The target is an acetyltransferase (GNAT) family protein from Umboniibacter.

Target sequence: MSEAVTVYYLAIESADFVAVSSQPEGCEIKQSTQSVGALNAFFYRWVGADWGWTDKLELTSEQWQTHAEGCELWIIYDRGTPAGYFELATEKGVTDLQYFGLAPHAVGRGLGKFALEFAIAQGLLRSPKLTVNTCTWDHPAALPNYLARGFKPLYQEVEQRE

Starting nanobody, numbered sequentially along the chain: QVQLVETGGGLVQTGGSLRLSCKASGRTSSLRAMGWFRQAPGKERDFVAKISVRFGDTTYADSVKGRFTISRDNASNMVYLLMNNLKPEDTAVYYCAASVVSNFDSVDAEDFLYWGQGTQVTVSS

The two are predicted to dock like this:
Amino acid sequence: MSEAVTVYYLAIESADFVAVSSQPEGCEIKQSTQSVGALNAFFYRWVGADWGWTDKLELTSEQWQTHAEGCELWIIYDRGTPAGYFELATEKGVTDLQYFGLAPHAVGRGLGKFALEFAIAQGLLRSPKLTVNTCTWDHPAALPNYLARGFKPLYQEVEQRE
Amino acid sequence: QVQLVETGGGLVQTGGSLRLSCKASGRTSSLRAMGWFRQAPGKERDFVAKISVRFGDTTYADSVKGRFTISRDNASNMVYLLMNNLKPEDTAVYYCAASVVSNFDSVDAEDFLYWGQGTQVTVSS
Repeated sequence: MSEAVTVYYLAIESADFVAVSSQPEGCEIKQSTQSVGALNAFFYRWVGADWGWTDKLELTSEQWQTHAEGCELWIIYDRGTPAGYFELATEKGVTDLQYFGLAPHAVGRGLGKFALEFAIAQGLLRSPKLTVNTCTWDHPAALPNYLARGFKPLYQEVEQRE
Repeated sequence: QVQLVETGGGLVQTGGSLRLSCKASGRTSSLRAMGWFRQAPGKERDFVAKISVRFGDTTYADSVKGRFTISRDNASNMVYLLMNNLKPEDTAVYYCAASVVSNFDSVDAEDFLYWGQGTQVTVSS
């Protein structure tokens, strides 16, 4: 049985960016500088399990490696343990924040706001404009959190999902 | 789950034009690229053109540069291939394809997860 899901497409520029969070104690965010598709696949499955991230579950190891070579993988650590991740993909002067999220054990530990602000700052270092999308299946705080940091709506669409 | 449906194929004389259309439906927000491949009898699928869903950048096979134009309507999830100055060697089944992989440099068919059923284009002398 299909369900109508609204997808919001947003963008932010430096002049509108609002960063108010302090770095939580023990929180580190590091780029994985070598492209290892197995890492992207692991975080996708782990972080996305509760939010309906299913479109890449059937990718082969080779397809995941190709994906990893086209983006930056950033890992969020909480006192040395991986706690979430995000990916940045840049093409011709525009960067997309694709896949931002915390692992199940790390949700509700105060990491999300700082990690999001960090991700936006990194994206805006790559290009004047950073884009993101989020949908009604994602955490209900996701859209408000993006808007609170200065993201502006571009457009939306409705998808039918199983 | 993304479904792709092509239209616009047919028979045309050398030097003529056709426009192929592809409608994407389903979880289209996951897509990173859409494009076209073609397959002549007894040959492997060859890349024709692709467009970045998020950024609009285009890539063309050398054999079609200057003759074919790919475009996309973001609001309708439609991708078009305008084929001008058609030649007999353009005869093939044309497939719409879509990728969820964030590597726009790749033109390998293996990196495209979703495929339409194909539409025949025949260019007569």

Nothing here is measured in a lab: both the structures and the effects of the edits are computed predictions.

The first variant makes two swaps in the binder's CDR2, S52D and F55Y. S52 hydrogen bonds to target E91, and F55 rests against target E91, V94 and D96. The predicted effect on binding is strongly negative. The model cannot place this variant with confidence, so its contacts are unknown. An aspartate facing E91 would plausibly be repelled, though the tyrosine may also contribute. The starting design remains the parent sequence.

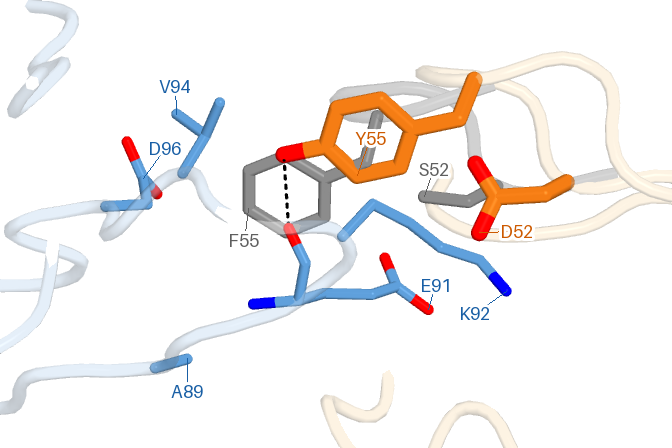
S52D and F55Y near target E91, V94 and D96, with old side chains in gray, new ones in orange and target residues in blue. These views use one predicted model apiece and draw its polar contacts as dashes; the discussion ignores those that don't recur across predictions.

The next variant combines G26F in CDR1 with D111E, L113N and Y114L in CDR3. D111 lies against target T66, while the other three only graze the target. What these swaps do is reduce predicted binding, and they are dropped. Binder E111 still meets T66 and N113 reaches target L59, but F26 and L114 find no lasting partner. In CDR2, D57 gains a salt bridge to target K92, while the links from S52 to target E91 and R54 to target D96 disappear. No single swap can be blamed.

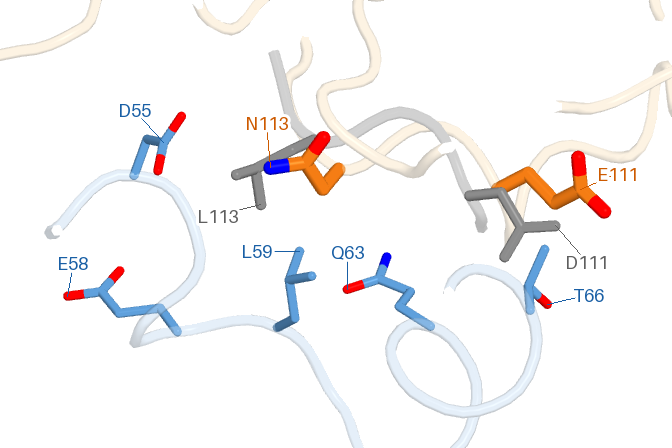
D111E and L113N beside target D55, E58, L59, Q63 and T66.

S52H, on its own, replaces the serine that bonds to target E91. This variant is predicted to underperform the parent sequence and is set aside. The histidine hardly reaches E91, and binder N103 loses its hydrogen bond to the backbone of target T66. The site probably suits a small hydroxyl better than a bulky ring.

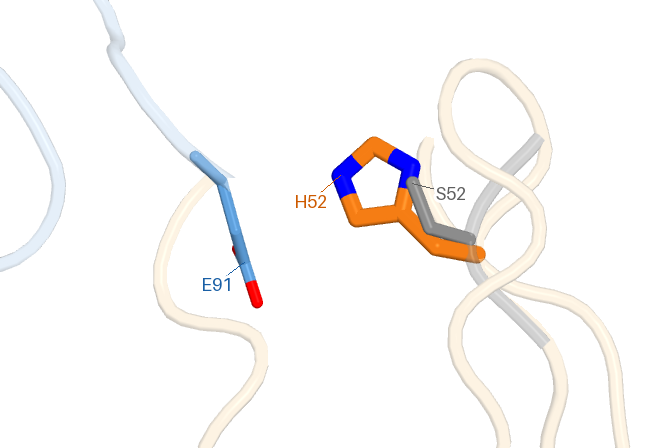
S52H next to target E91.

V101L lengthens a CDR3 side chain that sits against target L59, T66 and H67. Its predicted effect on binding is positive, and the variant becomes the parent sequence. Leucine keeps those contacts and adds target Q63. The extra carbon likely fills more of the space along this helix, burying more nonpolar surface.

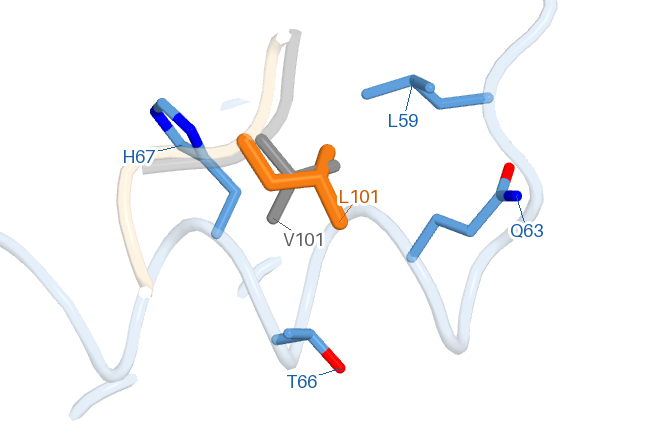
V101L among target L59, Q63, T66 and H67.

R54L and D57S remove two charges from CDR2. R54 forms a salt bridge with target D96, while D57 touches target K92 but sits close to the like-charged E91. The pair boosts predicted binding, and both swaps are carried forward. Binder L54 packs against D96 with no salt bridge, and S57 hydrogen bonds to E91. Turning a repulsion into a hydrogen bond is a likely benefit, although the two swaps are not separated here.

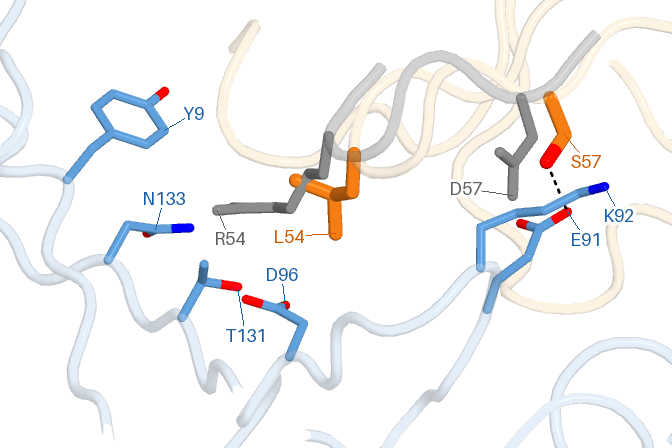
R54L and D57S near target E91, K92 and D96.

D105S changes a CDR3 residue with no persistent target contact. The variant roughly matches the parent sequence in predicted binding and is not kept. The serine also stays clear of the target, which probably explains the indifference, even though binder R32 loses a salt bridge to target D96.

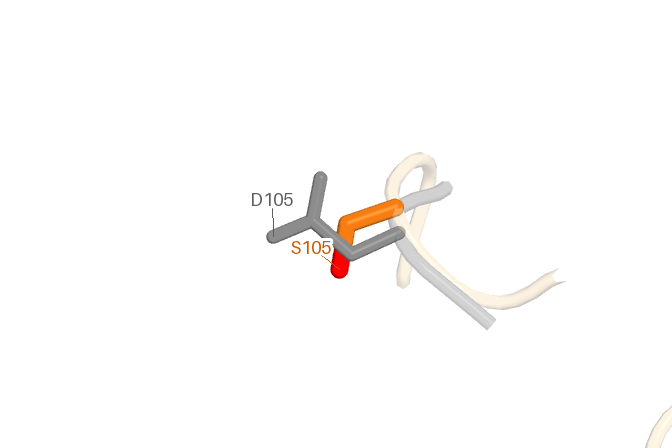
D105S, with no target residue close enough to be drawn.

F55T shrinks the CDR2 side chain that now lies on target E91 and V94. Its predicted effect is about neutral, so the parent sequence stays. Threonine keeps both contacts and adds a hydrogen bond to E91, while binder S57 loses its own bond to that glutamate. Gains and losses may cancel, and an aromatic ring seems dispensable here.

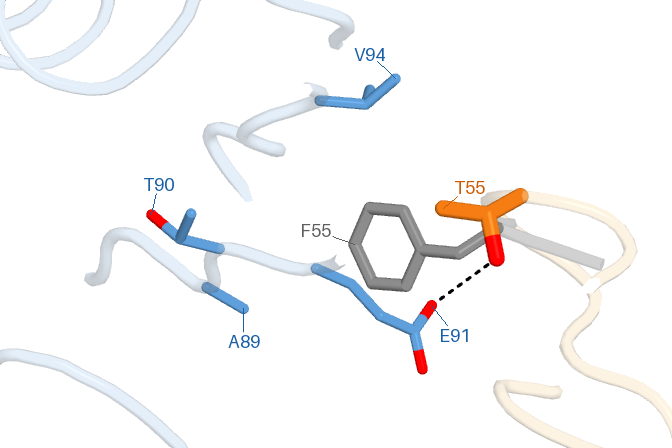
F55T beside target A89, T90, E91 and V94.

S29F alters CDR1, where S29 touches target V7 and hydrogen bonds to target E159 through both backbone and side chain. What this swap does is sharply reduce predicted binding, and it is discarded. The ring packs against target V7, E159 and R161, and the backbone bond survives, but the hydroxyl's bond is gone. Binder R27 and T28 also lose hydrogen bonds, to target G52 and E157 respectively. The bulk likely disturbs a closely fitted loop.

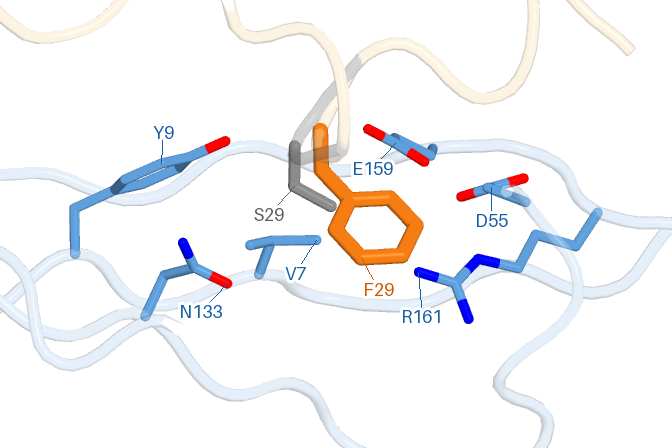
S29F near target V7, E159 and R161.

S29T and L54I each introduce a side chain that branches next to the backbone. S29 has the same contacts with target V7 and E159, and L54 leans on target D96. The variant is predicted to underperform the parent sequence, which is retained. Binder T29 directs its hydroxyl to target R161 in place of E159, I54 still meets D96, and R32 loses its salt bridge to D96. Both swaps tried at position 29 give up the side-chain bond to E159, suggesting that it matters, but I54 may share the cost.

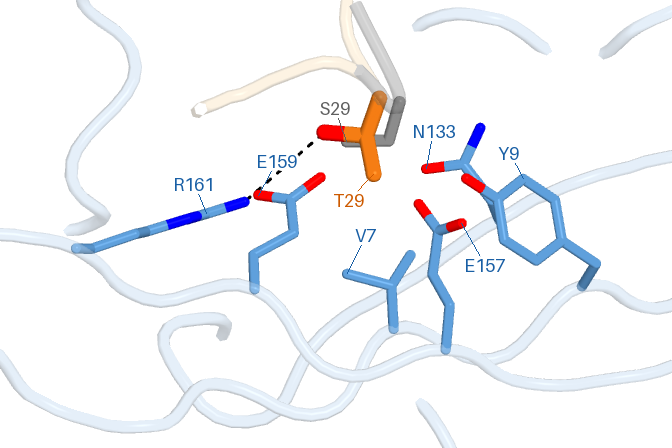
S29T near target V7, E159 and R161.

The next variant carries M34I, V53G, F55T and D111N. M34 in CDR1 and V53 in CDR2 have no regular target contact, F55 lies on target E91 and V94, and D111 brushes target Q63 and T66. The predicted effect is positive, and all four swaps enter the parent sequence. Binder T55 bonds to E91 and N111 settles against T66, while L54, S57 and F104 gain contact with target V94, K92 and A89 respectively. I34 and G53 stay off the target, though they could adjust loop shape. Since F55T alone was neutral, the gain probably needs at least one of the other swaps.

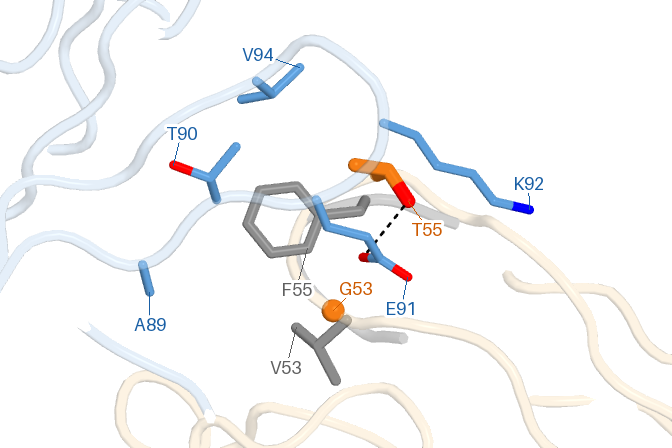
F55T and V53G near target A89, E91, K92 and V94.

R27Y and R32Y replace two CDR1 arginines. R27 hydrogen bonds to target T54 and the backbone of G52, and lies against target W137 and R161 despite the latter's like charge. R32 makes a salt bridge with target D96 and a hydrogen bond with Q98. Together the swaps greatly reduce predicted binding, and neither is kept. Y27 bonds to target Y9, E157 and R161, and Y32 to D96 and Q98. However, the salt bridge is gone, and binder T28 and S29 trade their backbone bonds to target E159 for bonds to target D55. The loop appears to have shifted, and its new bonds evidently do not compensate.

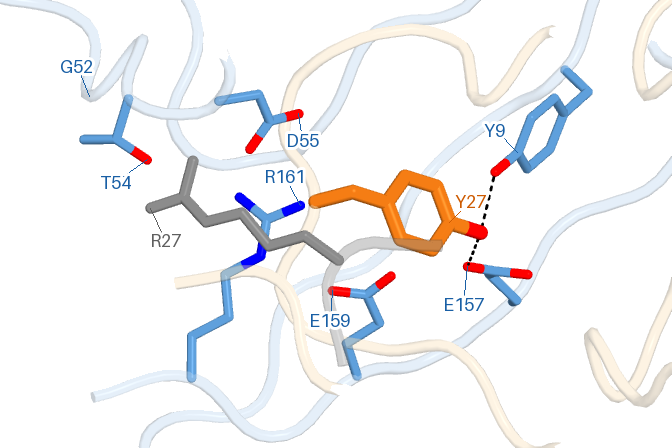
R27Y among target Y9, G52, T54, E157 and R161.

L54I is now paired with N111D. L54 rests on target V94 and D96, and N111 on target T66. This variant falls below the parent sequence in predicted binding and is dropped. Binder I54 keeps the same partners, but D111 only skims T66, and L101 loses contact with target H67. A looser fit along the helix could be responsible, although isoleucine at 54 has now appeared in both of the variants that tested it with a loss, and cannot be cleared.

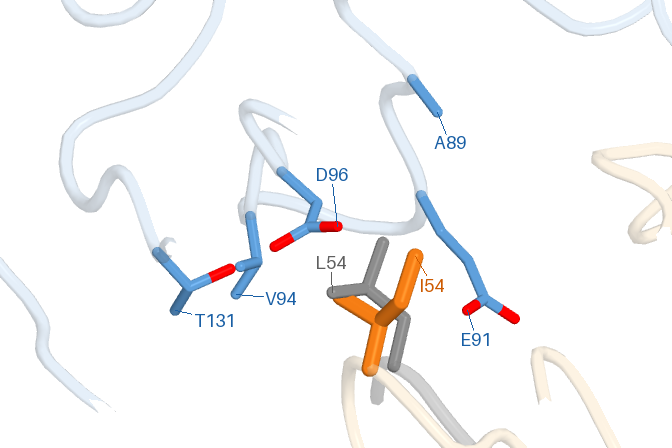
L54I near target E91, V94 and D96.

L101I and S102R change neighbors in CDR3. L101 contacts target L59, Q63, T66 and H67, while S102 bonds to H67 through its backbone and also to target Q98. The predicted effect is negative, so the parent sequence stands. Isoleucine retains the leucine's partners. R102 forms salt bridges with target E91 and D96 and bonds to Q98, but the backbone bond to H67 disappears, and binder R32 loses its links to D96 and Q98. The new arginine may simply compete with the existing one, though the isoleucine's share is unknown.

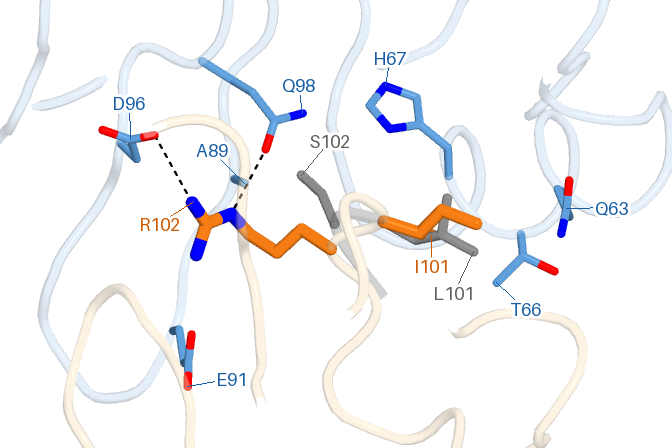
S102R and L101I near target H67, E91, D96 and Q98.

Another variant combines T55F, S57D, L101A and N111D. T55 bonds to target E91 and touches V94, S57 bonds to target K92, and L101 and N111 lie along the target helix around T66. What the set does is cut predicted binding steeply, and it is discarded. Binder F55 moves toward target K129, T131 and L154, and D57 sits near the like charge of E91. A101 reaches only target H67, and D111 hardly meets T66. Both CDR2 and CDR3 seem to lose their fit.

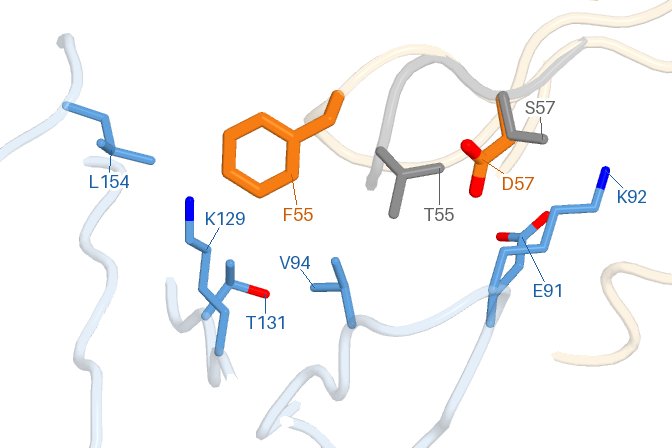
T55F and S57D near target E91, K92, V94 and K129, with the old binder laid onto the new pose.

T55F and S57D are then tried without the CDR3 swaps, again replacing the residues that bond to target E91 and K92. This variant is predicted to underperform the parent sequence and is not kept. Both hydrogen bonds vanish, and binder L54 slides from target V94 and D96 toward Y9, T131 and Y155. Because phenylalanine and threonine at 55 were about equal earlier, repulsion between binder D57 and E91 is the likelier cause. The drop is milder than in the previous variant, suggesting that L101A, N111D or both added to that loss.

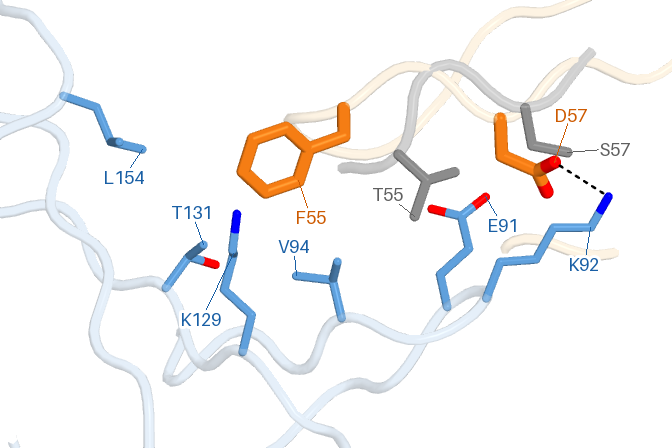
T55F and S57D beside target E91, K92, V94, K129 and T131.

N103L replaces a CDR3 asparagine that touches target T66 and hydrogen bonds to its backbone. The predicted effect on binding is negative, and the swap is dropped. Leucine packs against target T66 and G70 but cannot make that bond, and binder F104 loses contact with target A89. This spot on the helix seems to need a polar partner more than added nonpolar surface.

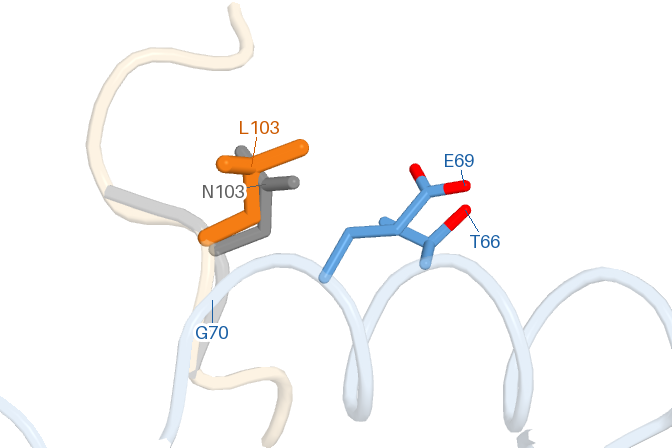
N103L beside target T66, E69 and G70.

The best design carries M34I, V53G, R54L, F55T, D57S, V101L and D111N. It has a confidently modelled interface and is predicted to bind far better than the starting nanobody.

Final sequence: QVQLVETGGGLVQTGGSLRLSCKASGRTSSLRAIGWFRQAPGKERDFVAKISGLTGSTTYADSVKGRFTISRDNASNMVYLLMNNLKPEDTAVYYCAASVLSNFDSVDAENFLYWGQGTQVTVSS

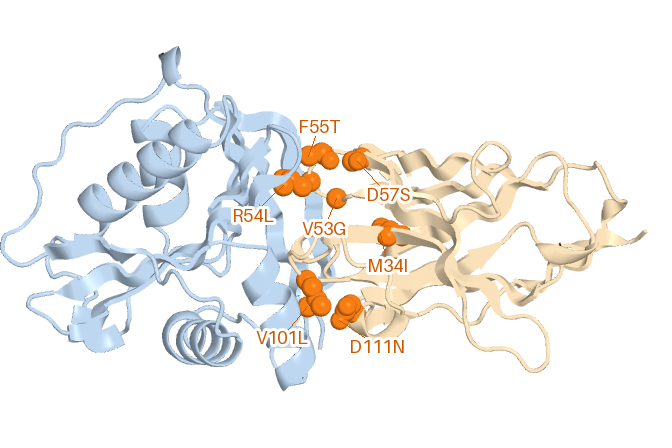
The final complex, with the target in pale blue, the binder in pale orange and side chains that differ from the start as orange spheres.

The predictions favor a binder that holds this target with all three loops. In CDR1, they favor a small serine at 29 bonding to target E159, with R27 reaching target G52 and T54 and R32 pairing with target D96. Aromatic replacements at these positions fare badly, although the arginines were only changed together.

In CDR2, they favor small, uncharged hydroxyl side chains at 52 and 57 around target E91 and K92, with leucine at 54 against target V94 and D96. Position 55 accepts threonine or phenylalanine. Acidic residues facing E91 and bulk at 52 are best avoided.

In CDR3, they favor leucine at 101 to cover target L59, Q63, T66 and H67, and asparagine at 103 to bond to the backbone of T66. Less certainly, they prefer serine at 102 and a neutral asparagine at 111. Throughout, new contacts tend not to pay when they displace the hydrogen bonds and salt bridges that already position a loop.